Target: Anti-sigma factor antagonist, from unclassified Acidobacteriota
Target sequence: MKIDVRVRGGVQILDVEGKITIGRGDVALREAVQQQLAGGATRLLINLKDVSTIDSSGVGELVSAYTTVTNRGGKLKLVNLPPKVNDILQITQLITVFETFNDEEEAIGSF
Starting nanobody, the first template: DVQLVESGGGLVQPGGSLRLSCAASESSLSNDLVAWYRQGPGEQRELVAVILSSSGAAYADSVKGRFTISRDNAKNMVYLLMSNLRPEDTAVYYCNRILRDPWGQGTQVTVSS

Structure prediction before any mutation:
């Protein structure tokens, strides 16, 4: 799994590619979010366009990232959920926890 | 694996409080993503609250400010403290490790005047 960071309009955009699964995938996501917060970021957007799959550990890391950012007074949002990721968040009903978008410009403007 | 066991339900008047318990017998709940769901009469099961390994919690809008999810790692328990209960909170409540556990029997909460 690979994560690249872009900054647009004061929003840190994490471009995630690959699998958010137990092992390297979930750890990589956790570390990337923590690095942004340590650098002072308060507005994070997770771009999931190139995520192929997610398991329970990956879902846990998304929720953990959300609450960590929120507890520090920031905001974390999701954009471009692939059908498989969207289906998992719908069936678990964790979709109700996140603010999600299908367009990056719309997501950035919502901060 | 063995589902989590829910307890602590009962009959309570509107405005009252209850604390539900969620127990695991053999596996540690530490660092697990544990959630409470509920299913009212004739309704679909819905998410109520979720607790994270980092001591954070998230809630459905319908219960924010009234319910508190917590964990006690020493007792291997997750709790749902329900306050200011309303008739629409009447449901069978289930706790679950998200995407991992089968559903248990649940615990009935009935809020009635």
């Amino acid at each position: 799994m690979k994560i690249d960071v872009r900054v647009r309009g004061g929003v840190q955009i994490l471009d995630v590619e690959g699998k958010i699964t137990i092992g390297r995938g979930d750890v990589a996501l956790r570390e990337a979010v923590q690095q942004q917060l340590a650098g002072g970021a308060t507005r994070l957007l997770i771009n999931l366009k190139d995520v192929s799959t997610i398991d329970s550990s990956g879902v846990g890391e998304l929720v953990s990232a959300y609450t960590t950012v929120t507890n520090r007074g920031g905001k974390l949002k999701l954009v471009n959920l692939p059908p498989k990721v969207n289906d998992i968040l719908q069936i678990t009903q964790l979709i109700t926890v996140f603010e999600t978008f299908n367009d990056e410009e719309e997501a950035i403007g919502s901060f | 694996d063995v589902q989590l066991v829910e307890s602590g339900g009962g009959l309570v008047q509107p405005g009252g409080s209850l604390r539900l318990s969620c127990a695991a017998s053999e596996s540690s709940l530490s660092n697990d993503l544990v959630a409470w769901y509920r299913q009212g009469p004739g309704e679909q099961r819905e998410l109520v609250a979720v607790i994270l390994s980092s001591s954070g919690a998230a809630y459905a809008d319908s219960v924010k400010g009234r319910f508190t999810i917590s964990r006690d790692n020493a007792k291997n328990m997750v709790y749902l403290l329900m306050s200011n209960l309303r008739p629409e909170d009447t449901a069978v409540y289930y706790c679950n490790r998200i995407l991992r556990d089968p559903w248990g029997q649940g615990t009935q909460v009935t809020v009635s005047s």
All structures and binding effects described here were computed, not measured; residues are numbered sequentially along each chain.

## Variant 1: L33E and A57T

The substitutions L33E in CDR1 and A57T in CDR2 were computed to be strongly unfavorable together, and the template was kept. In the template, binder L33 rested against target V59 and V63, two aliphatic side chains on a helix, while binder A57 only grazed target T67. The variant gave no reliable pose, so no new contacts could be assigned to E33 or T57. A likely reason is that E33 would place a negative charge against an apolar patch that offers it no partner. The part played by A57T could not be separated.

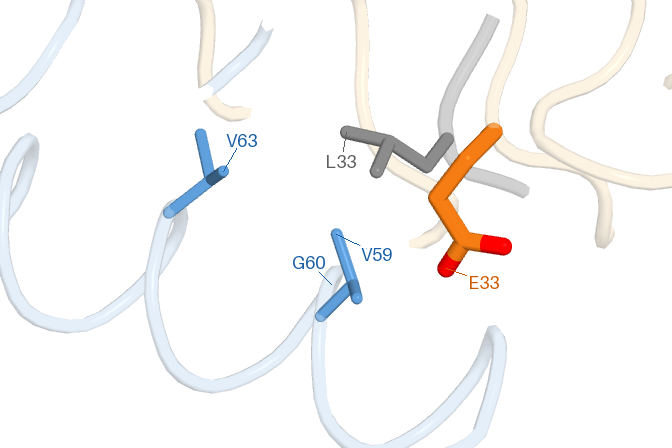
Close-up of L33E near target V59, G60 and V63, with the old side chain in gray, the new one in orange and the target's residues in blue. Here and below, any dashes link polar atoms that lie close in one sampled model; some don't hold up in repeat predictions, and the text doesn't count them.

## Variant 2: L33W and V50N

With L33W in CDR1 and V50N in CDR2, the variant was predicted to bind far worse than the template, which stayed in place. L33 had been in contact with target V59 and V63, and V50 had lightly touched target L94. Neither W33 nor N50 could be placed with confidence. W33 is still hydrophobic but much larger than leucine, and N50 brings a polar amide towards a leucine; either change may have been poorly tolerated. The pair was tested only together, so the loss belongs to both.

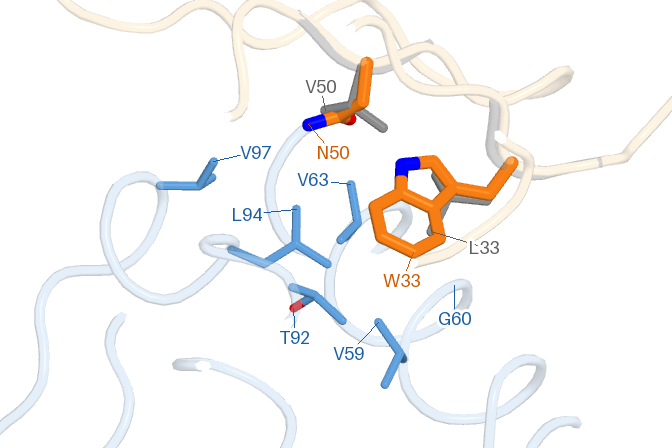
L33W and V50N, with the variant laid onto the earlier design's pose, near target V59, G60, V63, T92, L94 and V97.

## Variant 3: G56K and L99I

This variant carried G56K in CDR2 and L99I in CDR3, and the pair was predicted to destabilize the complex severely. The template was unchanged. Binder G56 had made only slight contact with target T67 and N71, whereas L99 had sat against target S56 and T92. The model did not settle on a dependable arrangement for the variant. K56 added length and a positive charge where there had been no side chain, and I99 kept the hydrophobic character of leucine but changed its shape. The contacts do not show which change mattered more.

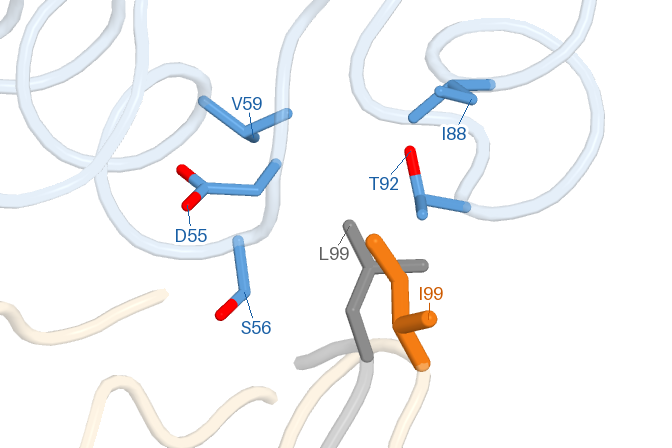
Close-up of L99I near target D55, S56, V59, I88 and T92.

## Variant 4: L33Y and L99F

A large predicted loss followed the substitutions L33Y in CDR1 and L99F in CDR3, so the template was not replaced. Both leucines had held defined positions in the template: L33 on target V59 and V63, and L99 on target S56 and T92. In the variant, the placement of both aromatic side chains was uncertain. Tyrosine and phenylalanine are each bulkier than leucine, and the extra size may not have fitted the space available. Since both positions changed at once, neither can be blamed alone.

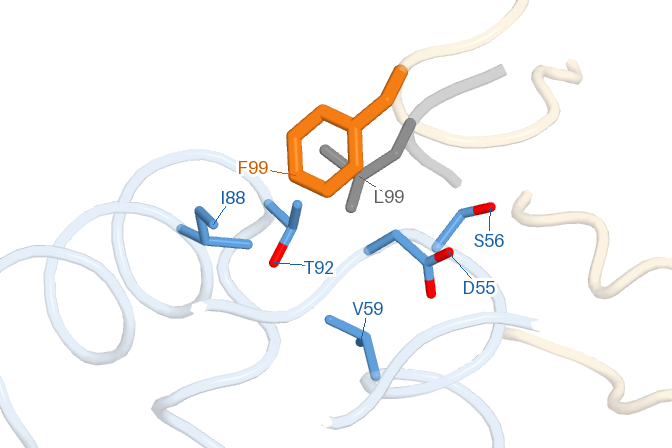
Close-up of L99F near target D55, S56, V59, I88 and T92.

## Variant 5: A57D and L99F

Here L99F was combined with A57D in CDR2, and the variant was predicted to bind worse than the template, which was retained. Binder A57 had touched target T67 only lightly; L99 had contacted target S56 and T92. No trustworthy pose emerged for D57 or F99. The bulk of F99 again offers a possible explanation, while D57 introduced a negative charge at a position that had contributed little. The computed loss was plain rather than large, but the different partner substitution prevents a clean comparison with the previous variant.

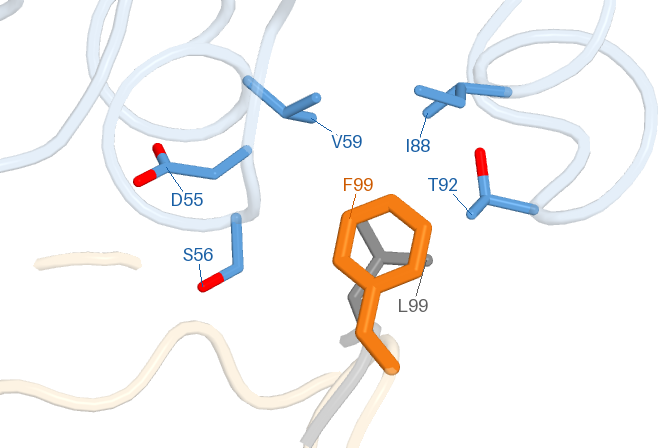
Close-up of L99F, from the variant that also carried A57D, near target D55, S56, V59, I88 and T92.

## Variant 6: V50F and L52W

The CDR2 substitutions V50F and L52W were together computed to be highly unfavorable, and the template remained as before. Binder V50 had brushed against target L94. Binder L52 had been more engaged, lying against target V63, S64 and T67. Once both were replaced by large aromatic residues, the interface could no longer be modelled with confidence. A reasonable inference is that this stretch of CDR2 had too little room for so much added bulk, though the two substitutions were never separated.

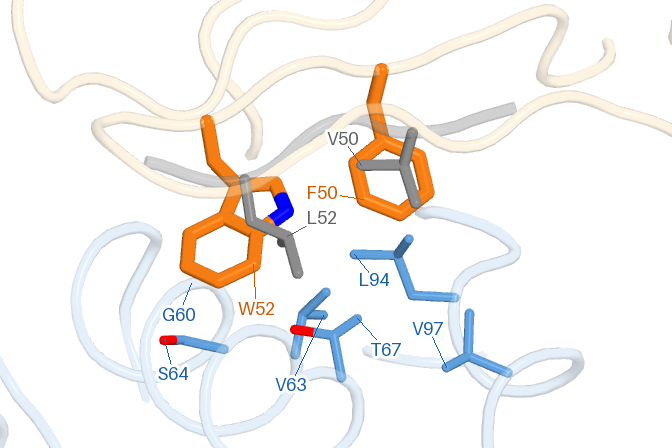
Close-up of V50F and L52W near target G60, V63, S64, T67, L94 and V97.

## Variant 7: S54E and G56R

S54E and G56R, both in CDR2, gave a predicted loss, and the template was carried on unchanged. This variant did have contacts that could be read. Binder S54 had lightly touched target S64, T67 and T68, but E54 held no lasting contact. G56 had barely met target T67 and N71, while R56 hydrogen-bonded to target S64 and T68 and lay against S64 and T67. Binder V50 also moved into firmer contact with target L94.

On paper this interface looked richer, so the contacts do not explain the poorer prediction. New hydrogen bonds alone did not guarantee a gain.

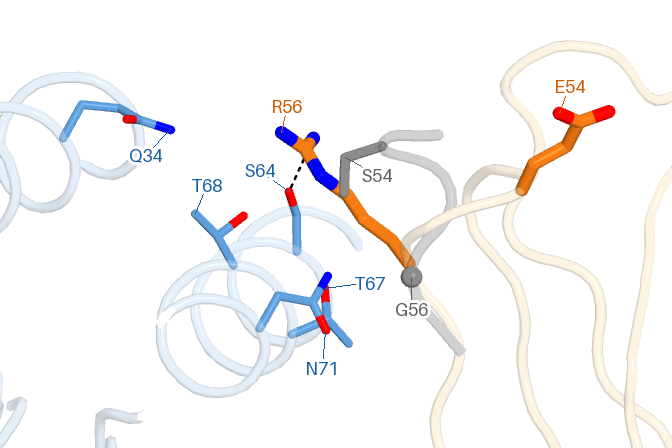
Close-up of S54E and G56R near target Q34, S64, T67, T68 and N71.

## Variant 8: I98M and R100T

The CDR3 substitutions I98M and R100T brought a large predicted loss; the template stood. Binder I98 had been seated against target T92 and L94, and R100 had made only marginal contact with target S56. The variant's pose was too uncertain to assign new contacts. Methionine is hydrophobic like isoleucine but longer and more flexible, so it may have filled the same space less well. R100T also removed a positive charge, and its share of the effect is unknown.

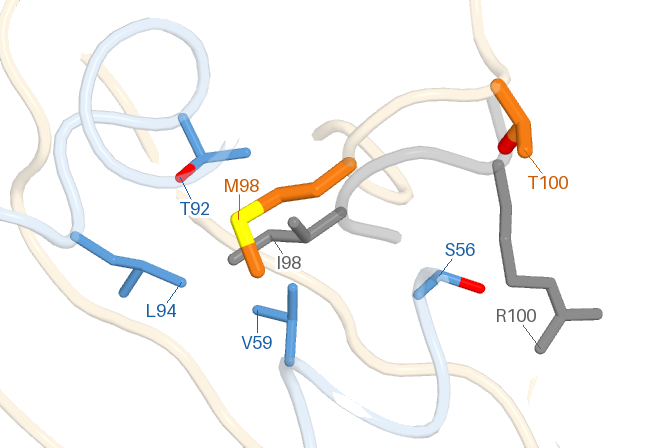
Close-up of I98M and R100T near target S56, V59, T92 and L94.

## Variant 9: G56P and L99P

Two prolines were introduced, G56P in CDR2 and L99P in CDR3, and the variant was predicted to bind far worse. The template did not change. G56 had only skimmed target T67 and N71, but L99 had been a real contact with target S56 and T92. Neither proline could be placed reliably. Proline restricts the backbone and is smaller than leucine, so the loops may have lost their shape, the L99 contact, or both.

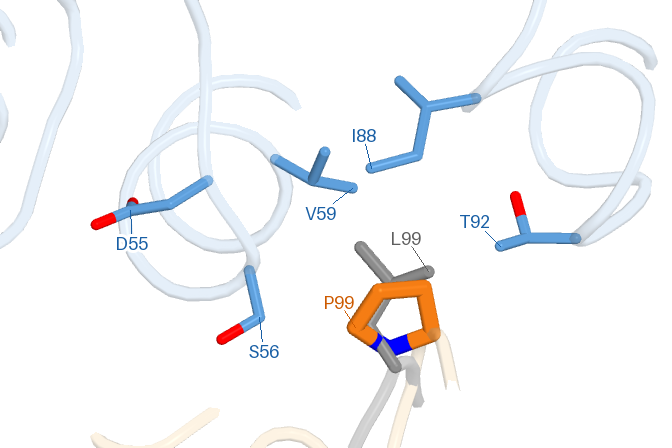
Close-up of L99P near target D55, S56, V59, I88 and T92.

## Variant 10: L33Y and I98F

L33Y in CDR1 and I98F in CDR3 were computed to destabilize the complex by a wide margin, leaving the template in force. The template's L33 had covered target V59 and V63, and its I98 had met target T92 and L94. With two aromatic rings in their place, no well-defined interface was modelled. Added size at two aliphatic contact points is a plausible cause. The test did not reveal whether one of the two would have been tolerated alone.

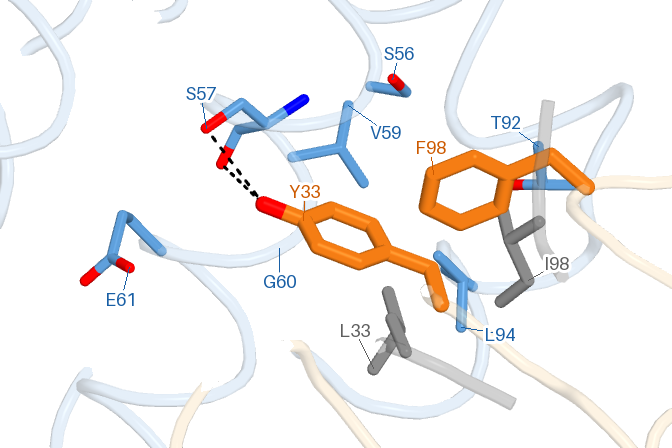
Close-up of L33Y and I98F near target S56, S57, V59, G60, E61, T92 and L94.

## Variant 11: L33I and V50I

Even the conservative substitutions L33I in CDR1 and V50I in CDR2 were predicted to bind worse, and the template was kept. L33 had contacted target V59 and V63; V50 had lightly touched target L94. The new isoleucines had no dependable placement. Both residues remained aliphatic, so loss of hydrophobic character cannot be the reason. Side-chain shape may matter here: I33 branches nearer the backbone than leucine, and I50 is slightly larger than valine.

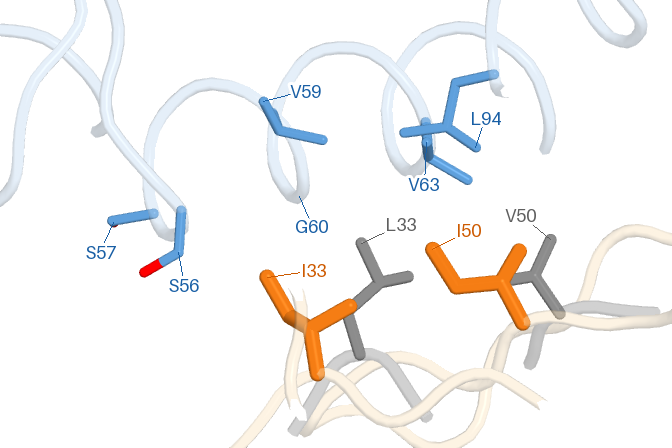
Close-up of L33I and V50I near target S56, S57, V59, G60, V63 and L94.

## Variant 12: L99S and R100N

L99S and R100N, neighbors in CDR3, left the predicted binding about level with the template, which was not replaced. The pose itself was different. Where L99 had met target S56 and T92, S99 lay against target T53 and formed a hydrogen bond to target K84 through its backbone. R100 had hardly reached target S56; N100 lay against target S52 and shared a backbone-to-backbone hydrogen bond with it. The smaller, polar residues apparently exchanged a hydrophobic contact for polar ones, with no net benefit predicted.

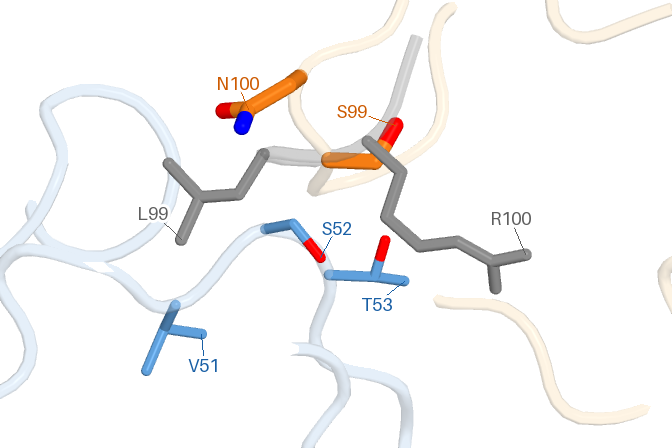
L99S and R100N, with the old binder laid onto the new pose, near target V51, S52 and T53.

## Variant 13: L33G and I98N

Substituting L33G in CDR1 and I98N in CDR3 was computed to be severely unfavorable, so the template continued unchanged. Binder L33 had covered target V59 and V63, and I98 had contacted target T92 and L94. The model could not place the altered loops with any certainty. G33 has no side chain to cover the valines, and N98 is polar where an aliphatic residue had met L94. Losing both hydrophobic contacts probably weakened the modelled interface.

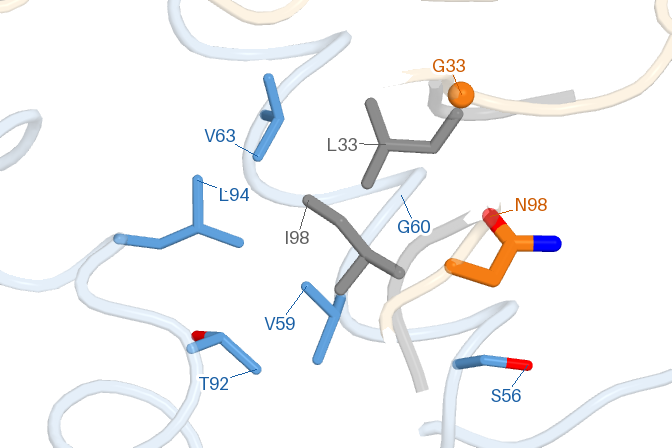
L33G and I98N, with the variant laid onto the earlier design's pose, near target S56, V59, G60, V63, T92 and L94.

## Variant 14: S54T and L99M

S54T in CDR2 and L99M in CDR3 produced no meaningful predicted change, and the template was retained. T54 lost the light contacts that S54 had made with target S64, T67 and T68. M99 kept target S56, gave up T92, and reached D55 and I88. Elsewhere, binder L52 gained target G60 while L33 lost V63. Methionine's long, flexible, hydrophobic side chain may have allowed this exchange, in which gains and losses appeared to balance.

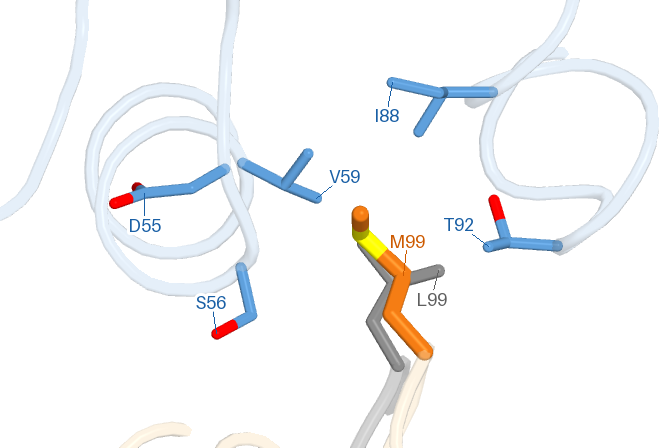
Close-up of L99M near target D55, S56, V59, I88 and T92.

## Variant 15: L52T and R100D

The substitutions L52T in CDR2 and R100D in CDR3 were predicted to stabilize the complex by a large margin, and this variant became the template. T52 kept the contacts of L52 with target V63 and S64 but gave up T67. R100 had only grazed target S56, and D100 made no lasting contact at all. Binder L33 gained target G60, and V50 settled against target L94.

Threonine is smaller than leucine and carries both a methyl and a hydroxyl group, which may suit a site flanked by a valine and a serine. The benefit of R100D, if any, is not visible in the contacts, and the pair cannot be divided.

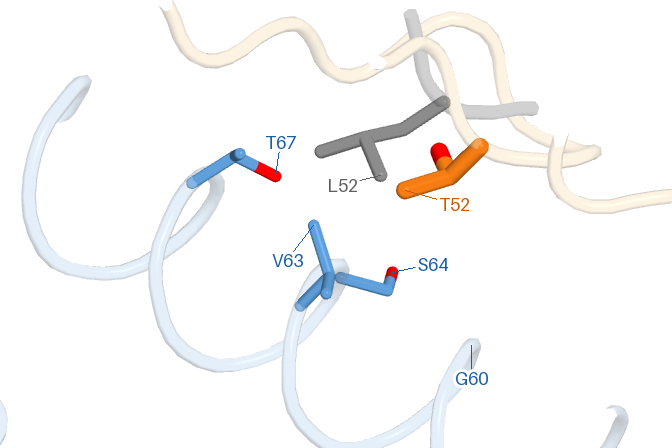
Close-up of L52T near target G60, V63, S64 and T67.

## Variant 16: V50P and S54D

Made on the new template, V50P and S54D, both in CDR2, gave a further predicted gain, and the variant was carried forward. P50 preserved the contact that V50 had made with target L94. S54 had touched target S64 only lightly, whereas D54 formed a hydrogen bond to it. That added polar contact is a plausible source of the improvement, but V50P may have contributed as well.

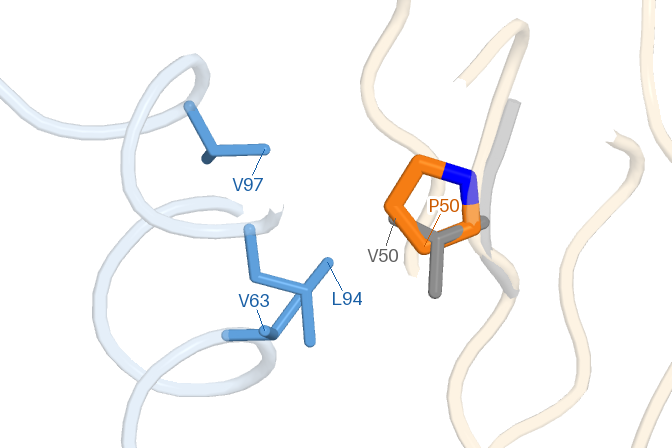
Close-up of V50P near target V63, L94 and V97.

## Overall best and what this target wants

The variant with V50P and S54D, which also carried L52T and R100D, was the overall best, with predicted binding far better than that of the starting nanobody.

Final sequence: DVQLVESGGGLVQPGGSLRLSCAASESSLSNDLVAWYRQGPGEQRELVAPITSDSGAAYADSVKGRFTISRDNAKNMVYLLMSNLRPEDTAVYYCNRILDDPWGQGTQVTVSS

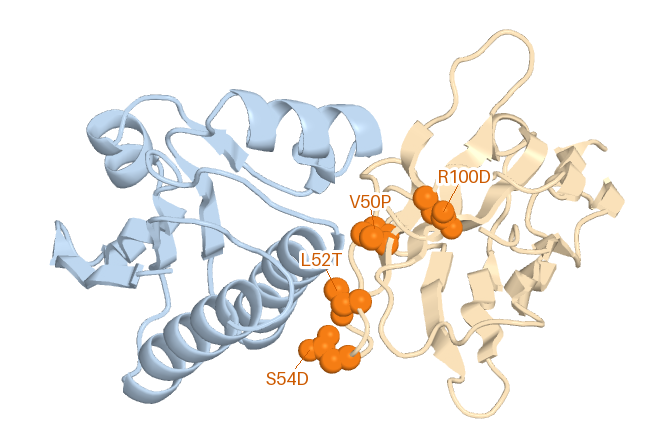
The whole final complex, with the target in pale blue, the binder in pale orange, and the side chains that differ from the start shown as orange spheres.

The predictions favor a binder that covers the target's small hydrophobic patches with aliphatic side chains of the right shape and meets the nearby serine with polar ones. In the final model, binder L33 lay on target V59 and G60, and I98 on T92 and L94. Every replacement tried at these two positions came with a predicted loss, whether charged, polar, aromatic, smaller or merely reshaped. Each was tested with a partner, but the pattern favors keeping both residues.

Position 99 favored a hydrophobic residue near target S56, I88 and T92, with some latitude. Methionine and serine appeared in variants level with the template, serine by way of a different pose, while isoleucine, phenylalanine and proline accompanied losses.

In CDR2, the predictions favored compact residues facing the target: P50 against L94, T52 against V63 and S64, and A58 against V97. Large aromatics at 50 and 52 coincided with a large loss. At position 54, aspartate, with its hydrogen bond to target S64, was part of a gain; glutamate was part of a loss, and threonine made no clear difference. Glycine at 56 and alanine at 57 are best left alone on this evidence, since no variant changing them improved.

At position 100, aspartate came with the large gain, but without a contact to explain it. The framework also contributed: the Y37 side chain hydrogen-bonded to the backbone of target T92, and the backbones of R45 and L47 hydrogen-bonded to target Q93. These anchors were never varied, so the predictions give no reason to disturb them.